# Nanobody recognition of a Chloroflexota HMG-CoA reductase

The target was hydroxymethylglutaryl-CoA reductase from Chloroflexota, possibly a single domain of it: MKIPGFILKRLYVKSSLRRVPGGFQFQLRNSLGSGYAKRVLPLKIDAFTVLPGKTSFEVDGKSTNFEDVDESTPFTLGMNKTTTIRCEYNDLSSGLHTIEMSFEVAGLGILSFNFSDFIE

The starting binder was a 121-residue nanobody: EVQLVESGGGLVQPGGSLRLSCAASGSTLIRELMAWYRQAPGKGRELVAGINDEDHTVYADSVKGRFTISRDNAKNTLYLQMNSLRPEDTAVYYCAFLIDDRALDELQLYWGQGTLVTVSS

Predicted structure:
């Protein structure tokens, strides 16, 4: 069974896409239900794949690189917790950008969604 | 298919005002984001202003305080009020709608044909 991308897109916190030193970041908040991923695939920006090791997530002050996610160190979205995704990608022009997240959930396979937002 | 039609462009003197409109036809789909872009001769297309479905807005620094983006959902129309116009605002202005097509489970970006704004003495 495939979960529609427009349902998963609800994870994205609208208007959270912004520049930070060294790149950009955005936020996710889980209001959909419990789950964890044993692998997070490389982030895509306007169909361009960001290099492994250049993307991380932070929750409750602890940061983990995407390439370090496995079954012992999963990507977990706690209910109503804010997770910050940081990406070391400096060539992001002002305007509309589309970001695709993909992750592998045990029992469900690879789930993907995309969202678009403005960056100043 | 969604079609976007801009109107309201024209020739105006510096300090003048124009109001651009962008009417969408045939759309019953969810509008995630709406924006105005512009392209001056010899330059790339740049964001002028954007608005999302929760009325959060963004503006290019060069237009903050002078331009206002707004929308009218009942008329399916996007607006750009441009005040205190300057010669550097001369460009073709394009509207863009990002639409969530849930039947196809994809986001689609639509552009209008553009409307020319010329600010000159």
């Amino acid at each position: 069974m495939k979960i529609p991308g427009f349902i998963l897109k609800r994870l994205y916190v609208k208007s959270s896409l912004r520049r930070v030193p060294g790149g950009f970041q955005f936020q996710l908040r889980n209001s959909l239900g419990s789950g964890y991923a044993k692998r997070v695939l490389p982030l895509k920006i306007d169909a361009f794949t960001v290099l492994p090791g250049k993307t991380s997530f932070e929750v409750d002050g602890k940061s983990t690189n995407f390439e370090d996610v496995d079954e012992s160190t999963p990507f977990t979205l706690g209910m109503n917790k804010t997770t910050t995704i940081r990406c070391e990608y400096n060539d992001l022009s002002s305007g509309l950008h589309t970001i695709e997240m993909s992750f592998e959930v045990a029992g469900l396979g690879i789930l993907s969604f995309n969202f678009s937002d403005f960056i100043e | 298919e969604v079609q976007l039609v801009e109107s309201g462009g024209g020739l105006v003197q510096p300090g003048g005002s124009l109001r651009l409109s962008c009417a969408a036809s045939g759309s019953t789909l969810i509008r995630e984001l709406m924006a105005w872009y512009r392209q001056a001769p010899g330059k790339g297309r740049e964001l002028v202003a954007g608005i999302n479905d929760e009325d959060h807005t963004v503006y290019a620094d060069s237009v903050k305080g002078r331009f206002t983006i707004s929308r009218d959902n009942a008329k399916n129309t996007l607006y750009l009020q441009m005040n205190s116009l300057r010669p550097e605002d001369t460009a073709v202005y394009y509207c863009a709608f990002l639409i969530d097509d849930r039947a196809l489970d994809e986001l689609q970006l639509y552009w209008g044909q553009g409307t020319l704004v010329t600010v000159s003495s």

The site centred on two target strands, one carrying L96 and the other N114 to F118. Beside them lay a helix bearing G5, F6 and K9, and a loop bearing K14 and S15. The nanobody covered the strands with largely nonpolar side chains and met both lysines with acidic ones. Numbering is sequential along each chain and follows no antibody scheme.

Every structure and binding effect described here came from computation, not experiment. Each design was built on, and compared with, the best one so far, called the working design.

## L to H at position 33, E to R at position 106, L to V at position 107

These substitutions were expected to improve binding, and the result became the working design. In CDR1, L33 had lain against target S116, D117 and F118. H33 kept those contacts, reached target L96 and hydrogen-bonded to the backbone of target S116. A histidine ring can both pack and bond, which plausibly suited an exposed strand.

In CDR3, position 106 made no steady contact before or after, while V107 gave up leucine's packing on target F115 and only grazed the site. Binder L47 gained contact with target S94, and binder L109 loosened from target L96. No substitution could be credited alone.

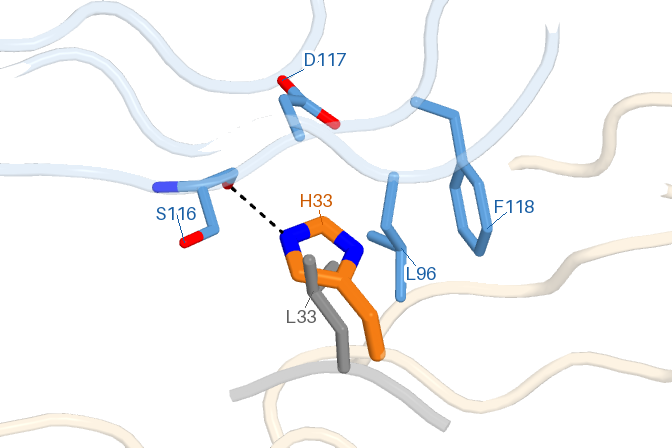
L to H at position 33 beside target L96, S116, D117 and F118, with the old side chain gray, the new one orange and target residues blue. Only one of the repeated predictions is pictured each time, with dashes for its possible hydrogen bonds; the description keeps to bonds found in a majority of the models.

## L to N at position 109

This substitution was classed as reducing predicted affinity, and L109 stayed. The CDR3 leucine had only brushed target L96, and asparagine made no steady contact. A polar amide is a poor partner for a leucine, so even this marginal nonpolar cover may have been useful.

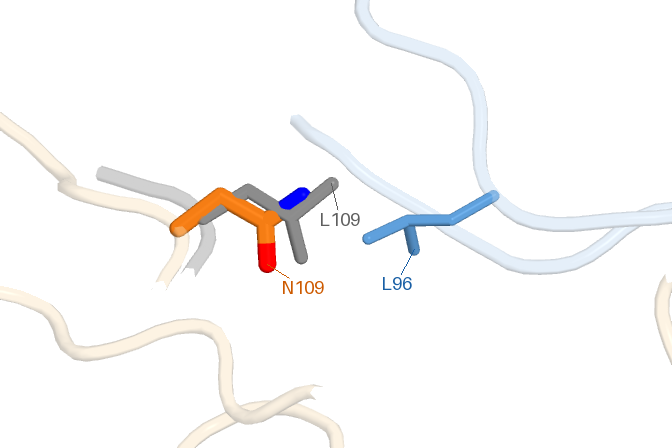
L to N at position 109, near target L96.

## E to N at position 32

The computed outcome for N32, relative to the working design, was a large loss. E32 in CDR1 had formed a salt bridge with target K9, whereas the variant could not be placed confidently on the target. Asparagine is shorter and uncharged, so the glutamate's reach, its charge or both probably mattered. E32 was retained.

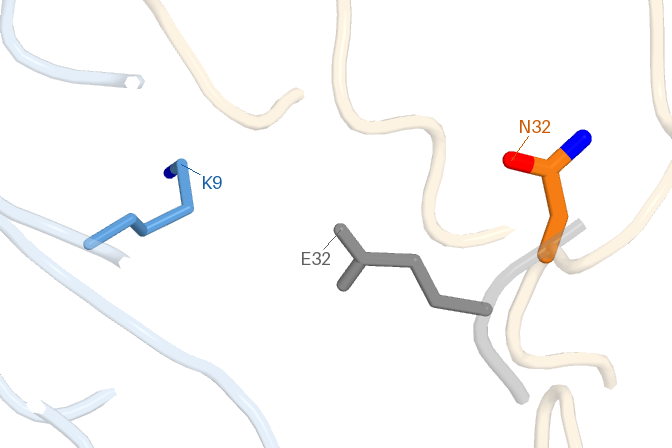
E to N at position 32, near target K9.

## A to L at position 35, D to S at position 100

This form was predicted to grip the target less tightly and was dropped. A35 in CDR1 had rested against target F118, and leucine extended that contact to target L96. In CDR3, serine gave up the salt bridge from D100 to target K9 and made no steady contact instead. Either the lost pairing or crowding by the larger leucine could have been responsible.

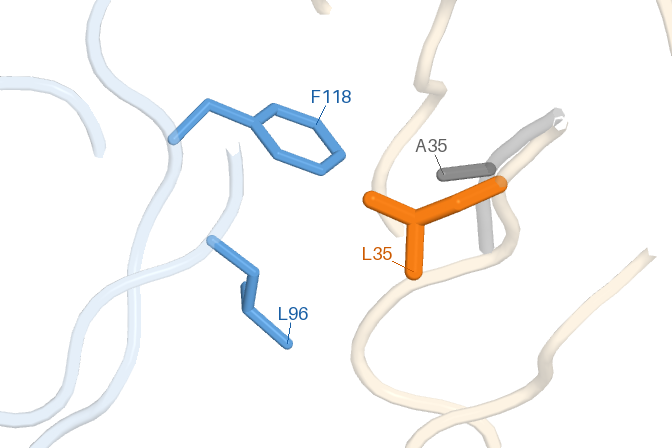
A to L at position 35, beside target L96 and F118.

## D to Y at position 105, V to S at position 107, L to V at position 109

With these CDR3 substitutions, the binder was predicted to bind far worse, and none was kept. No reliable pose emerged. V107 and L109 had touched the target only lightly, but D105 had hydrogen-bonded to the backbone of target G5 and F6. A carboxylate suits the exposed backbone NH groups at the start of a helix, making its removal a plausible, though unisolated, cause.

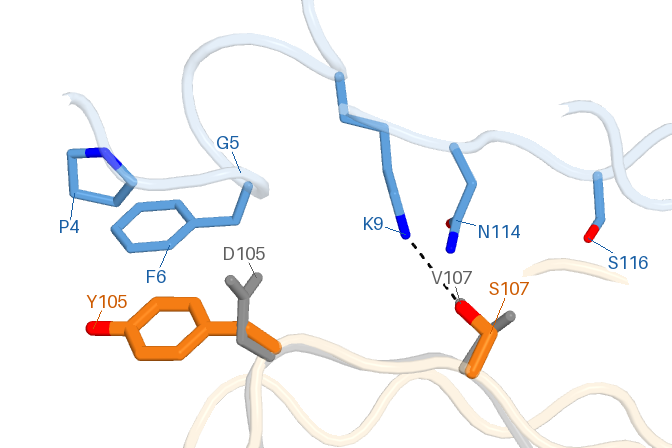
D to Y at position 105 and V to S at position 107, with target P4, G5, F6, K9, N114 and S116.

## I to L at position 51

Leucine here was expected to weaken binding greatly, so I51 stayed. This CDR2 residue had scarcely touched target F118, yet its isomer left the complex without a dependable pose. The contacts did not explain the result; isoleucine's branching may have helped to support the loop.

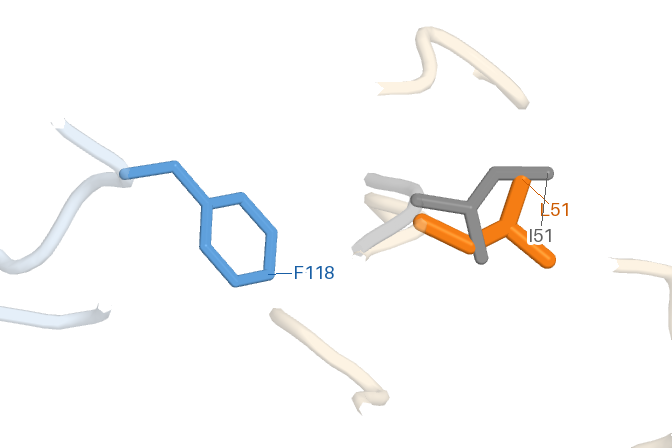
I to L at position 51, near target F118.

## L to F at position 98, V to F at position 107, L to W at position 109

This set was rated strongly affinity-reducing in the model and was discarded. The original CDR3 side chains had skimmed the surface: L98 near target L96 and S116, V107 near target K9, N114 and S116, and L109 near target L96. The aromatic version had no convincing placement. Light contact need not mean spare room, and the rings may have crowded the interface or reshaped the loop.

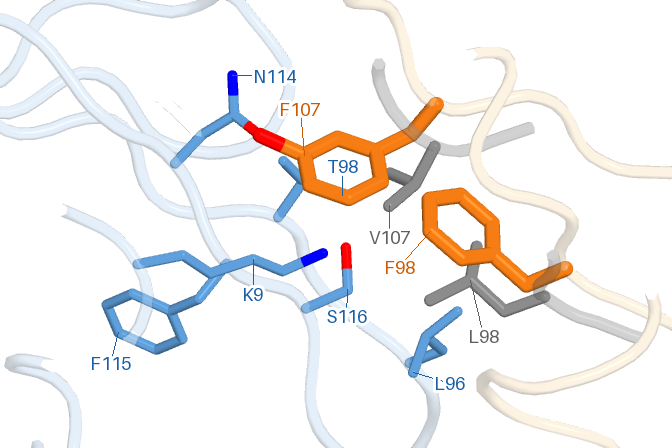
V to F at position 107 and L to F at position 98, with target K9, L96, T98, N114, F115 and S116.

## D to W at position 53, Y to S at position 59, D to Y at position 105

Against the working design, the predicted outcome was a heavy loss, and the set was rejected. The binding geometry became uncertain. Aromatic rings replaced both the D53 salt bridge to target K14 and the D105 bonds to the target helix, while Y59 in CDR2 had only grazed target E120. Tyrosine at 105 had now appeared twice in a large loss, though never alone.

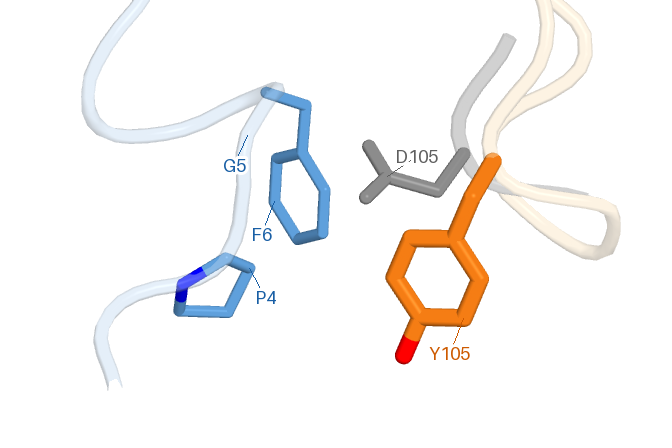
D to Y at position 105, laid onto the earlier design's pose, with target P4, G5 and F6.

## M to F at position 34, D to T at position 53, V to I at position 58

This form was modelled as holding the target far less tightly and was set aside. It yielded no trustworthy pose. M34 in CDR1 had been at the margin of target F118, and V58 in CDR2 had packed against target F118 and E120. Both grew larger while position 53 lost its charge partnership with target K14, so steric and electrostatic explanations remained equally open.

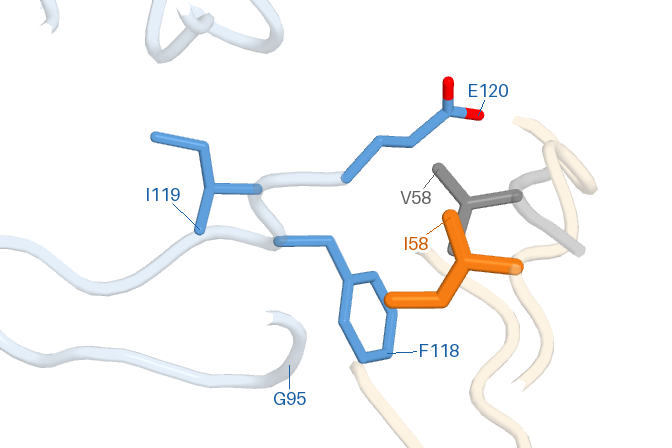
V to I at position 58, with target G95, F118, I119 and E120.

## D to F at position 100, R to N at position 102, L to Y at position 109

With these changes, the binder was computed to bind much worse, and the working design stood. D100 had paired with target K9, R102 had lain against target F6, and L109 had brushed target L96. The variant had no well-defined placement, so the effects of these CDR3 substitutions could not be separated.

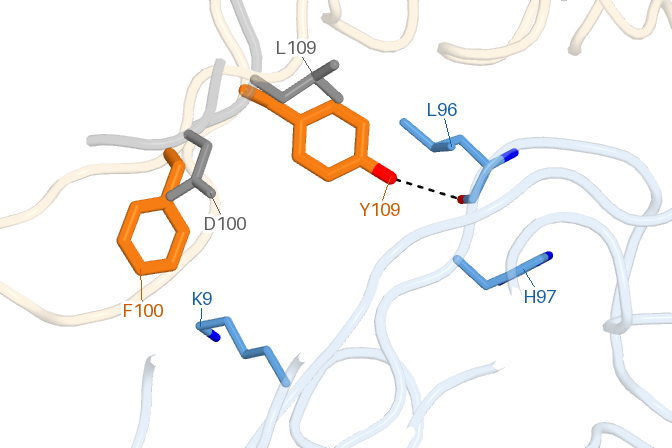
D to F at position 100 and L to Y at position 109, with target K9, L96 and H97.

## I to N at position 51, D to G at position 53, E to D at position 54

These CDR2 substitutions were expected to weaken binding and were not carried forward. N51 grazed target F118 much as isoleucine had. Glycine removed the salt bridge to target K14, although D54 and binder N52 packed against that lysine and N52 gained a backbone hydrogen bond to it. Binder H33 also bonded to target D117.

Elsewhere, binder E32, H56 and D105 lost their links to target K9, S15 and G5, respectively. The interface appeared to have shifted, with the new contacts failing to repay the old.

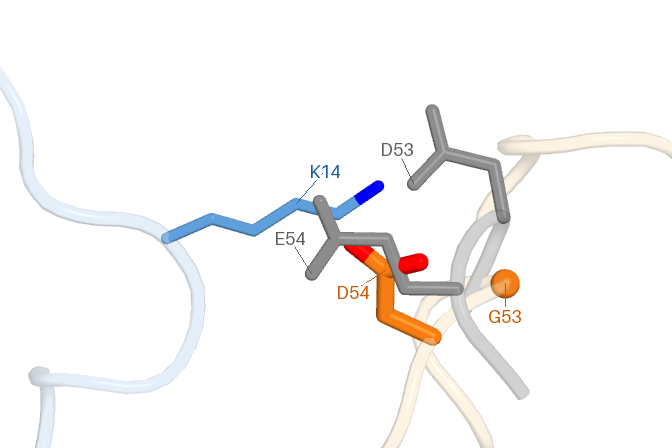
E to D at position 54 and D to G at position 53, beside target K14.

## H to L at position 33, E to Y at position 54

The computed annotation for this pair was strongly affinity-reducing, and neither change was kept. No credible pose remained. Leucine could not reproduce the histidine's hydrogen bond to target S116, and tyrosine removed a negative charge near target K14. Because the starting design had adopted a pose with L33, the reversion was probably not the whole explanation.

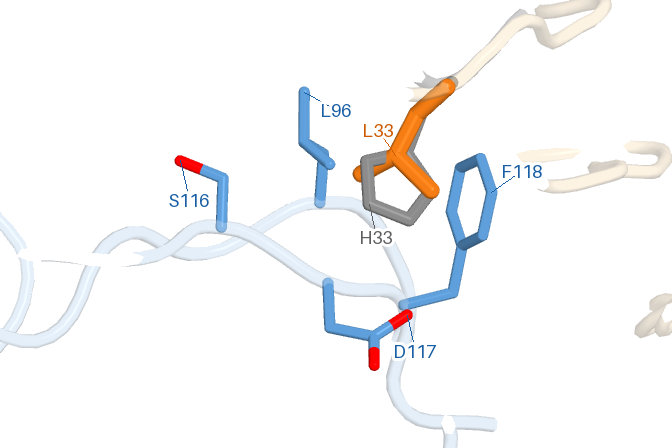
H to L at position 33, with target L96, S116, D117 and F118.

## H to R at position 56

The predicted outcome for R56 was a gain, and it entered the working design. Histidine at this CDR2 position had hydrogen-bonded to target S15. Arginine preserved the bond and also packed against the serine, suggesting that a longer, flexible donor fitted this loop better.

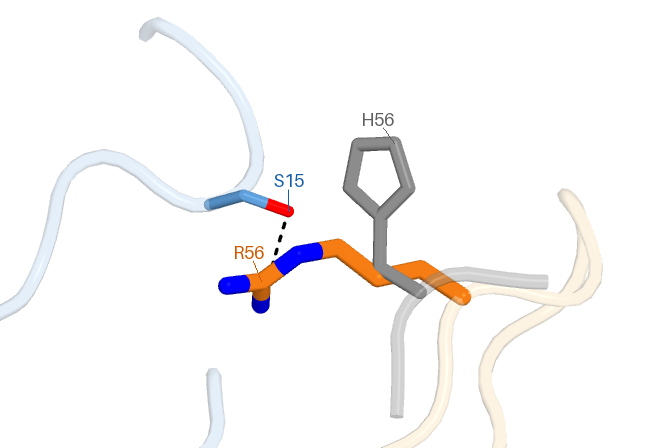
H to R at position 56, beside target S15.

## R to K at position 102

The K102 form was predicted to grip the target far less tightly, so arginine stayed. Lysine kept both the positive charge and the packing on target F6, but binder D105 lost its hydrogen bonds to the backbone of target G5 and F6. Arginine's flat guanidinium group may have helped hold CDR3 in position against the helix, a role that charge alone could not fill.

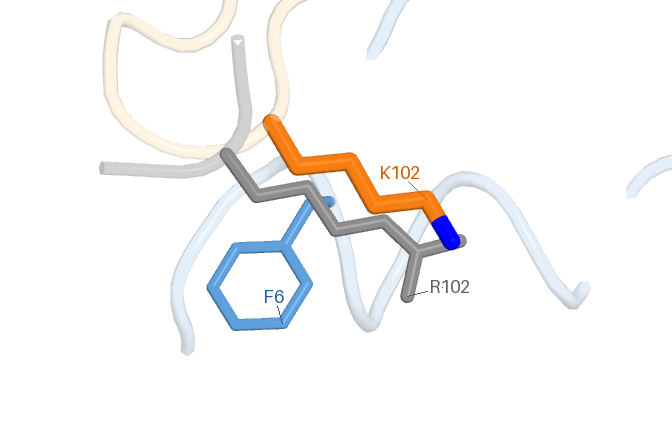
R to K at position 102, beside target F6.

## L to A at position 98, Q to S at position 108

With these smaller CDR3 residues, the binder was expected to bind better, and both joined the working design. L98 had by then been packing on target L96, whereas alanine only skimmed target L96 and S116. Position 108 made no steady contact in either form.

The new bonds arose in CDR1: E32 bonded to target S116, and H33 exchanged its bond to that residue's backbone for bonds to target S116 and D117. Binder R56 lost its packing on target S15. Reduced bulk may have let CDR1 settle against the strand, though neither substitution was tested alone.

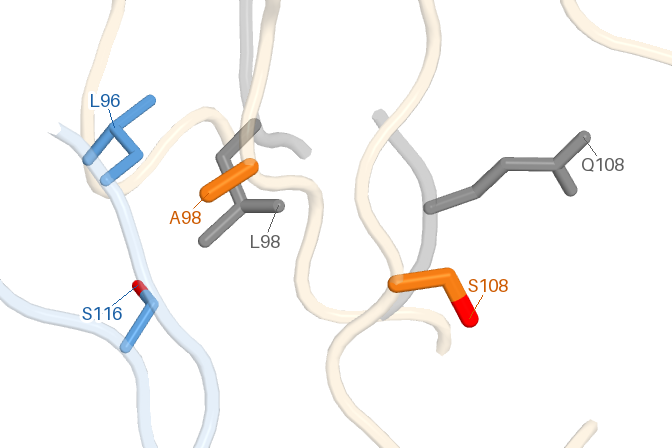
L to A at position 98, near target L96 and S116.

## V to T at position 107

Threonine was expected to leave binding about as it was, and V107 remained. Valine had made a backbone hydrogen bond with target N114; threonine instead packed on and bonded to target S116. Binder N52 gained bonds to target S15 and D117, and binder H33 switched back to the backbone of target S116. Binder E32, however, lost its links to target K9 and S116. The exchanges apparently cancelled out.

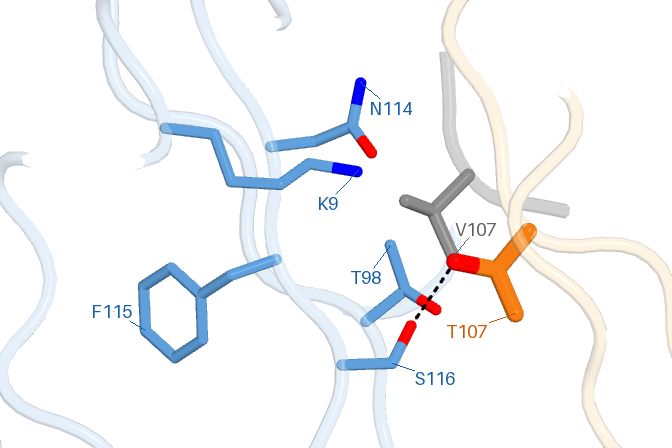
V to T at position 107, with target K9, T98, N114, F115 and S116.

## D to F at position 100

This substitution was classed as roughly neutral for predicted affinity and was not adopted. Phenylalanine traded the salt bridge with target K9 for packing on target F6 and K9. Binder E32 lost its bond to target S116, and binder D105 its packing on target P4. Nonpolar contact could apparently stand in for the ion pair, which serine had been unable to offer in the earlier double substitution.

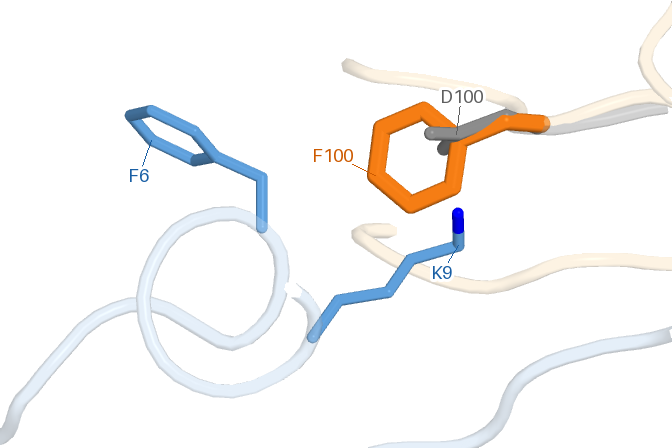
D to F at position 100, beside target F6 and K9.

## The resulting design

The best design overall carried H33, R56, A98, R106, V107 and S108. Its predicted binding was far better than the starting binder's, and its modelled interface was moderately confident.

Its sequence was: EVQLVESGGGLVQPGGSLRLSCAASGSTLIREHMAWYRQAPGKGRELVAGINDEDRTVYADSVKGRFTISRDNAKNTLYLQMNSLRPEDTAVYYCAFAIDDRALDRVSLYWGQGTLVTVSS

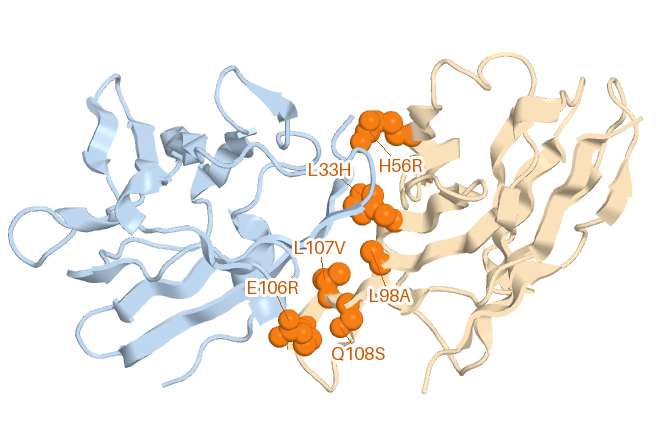
The final complex, with the target pale blue, the binder pale orange and side chains that differ from the start as orange spheres.

## What the target asks of a binder

Across the target strands, the predictions favored compact packing combined with hydrogen bonding. Binder H33 supplied both, covering target L96 and S116 to F118. Binder A35 and V58 packed on target F118, and L109 on target L96 and T98. From the framework, Y37 bonded to the backbone of target L96 and L47 covered target S94 and G95.

Around this centre, they favored acidic residues facing the lysines: E32 for target K9, and D53 and E54 for target K14. Position 100 accepted either aspartate or phenylalanine. At the target helix, the preferred arrangement had D105 bonding to the backbone and R102 lying against target F6. Arginine was also preferred at position 56, although it held no steady contact in the final model.

The predictions argued against asparagine at 32 or 109, leucine at 51 and lysine at 102, each tested alone. Combinations that added several aromatic rings to CDR3, or removed D53 or D105, also fared poorly. Similar chemistry was no guarantee of a similar result, and the favored designs kept the side chains that appeared to position the loops.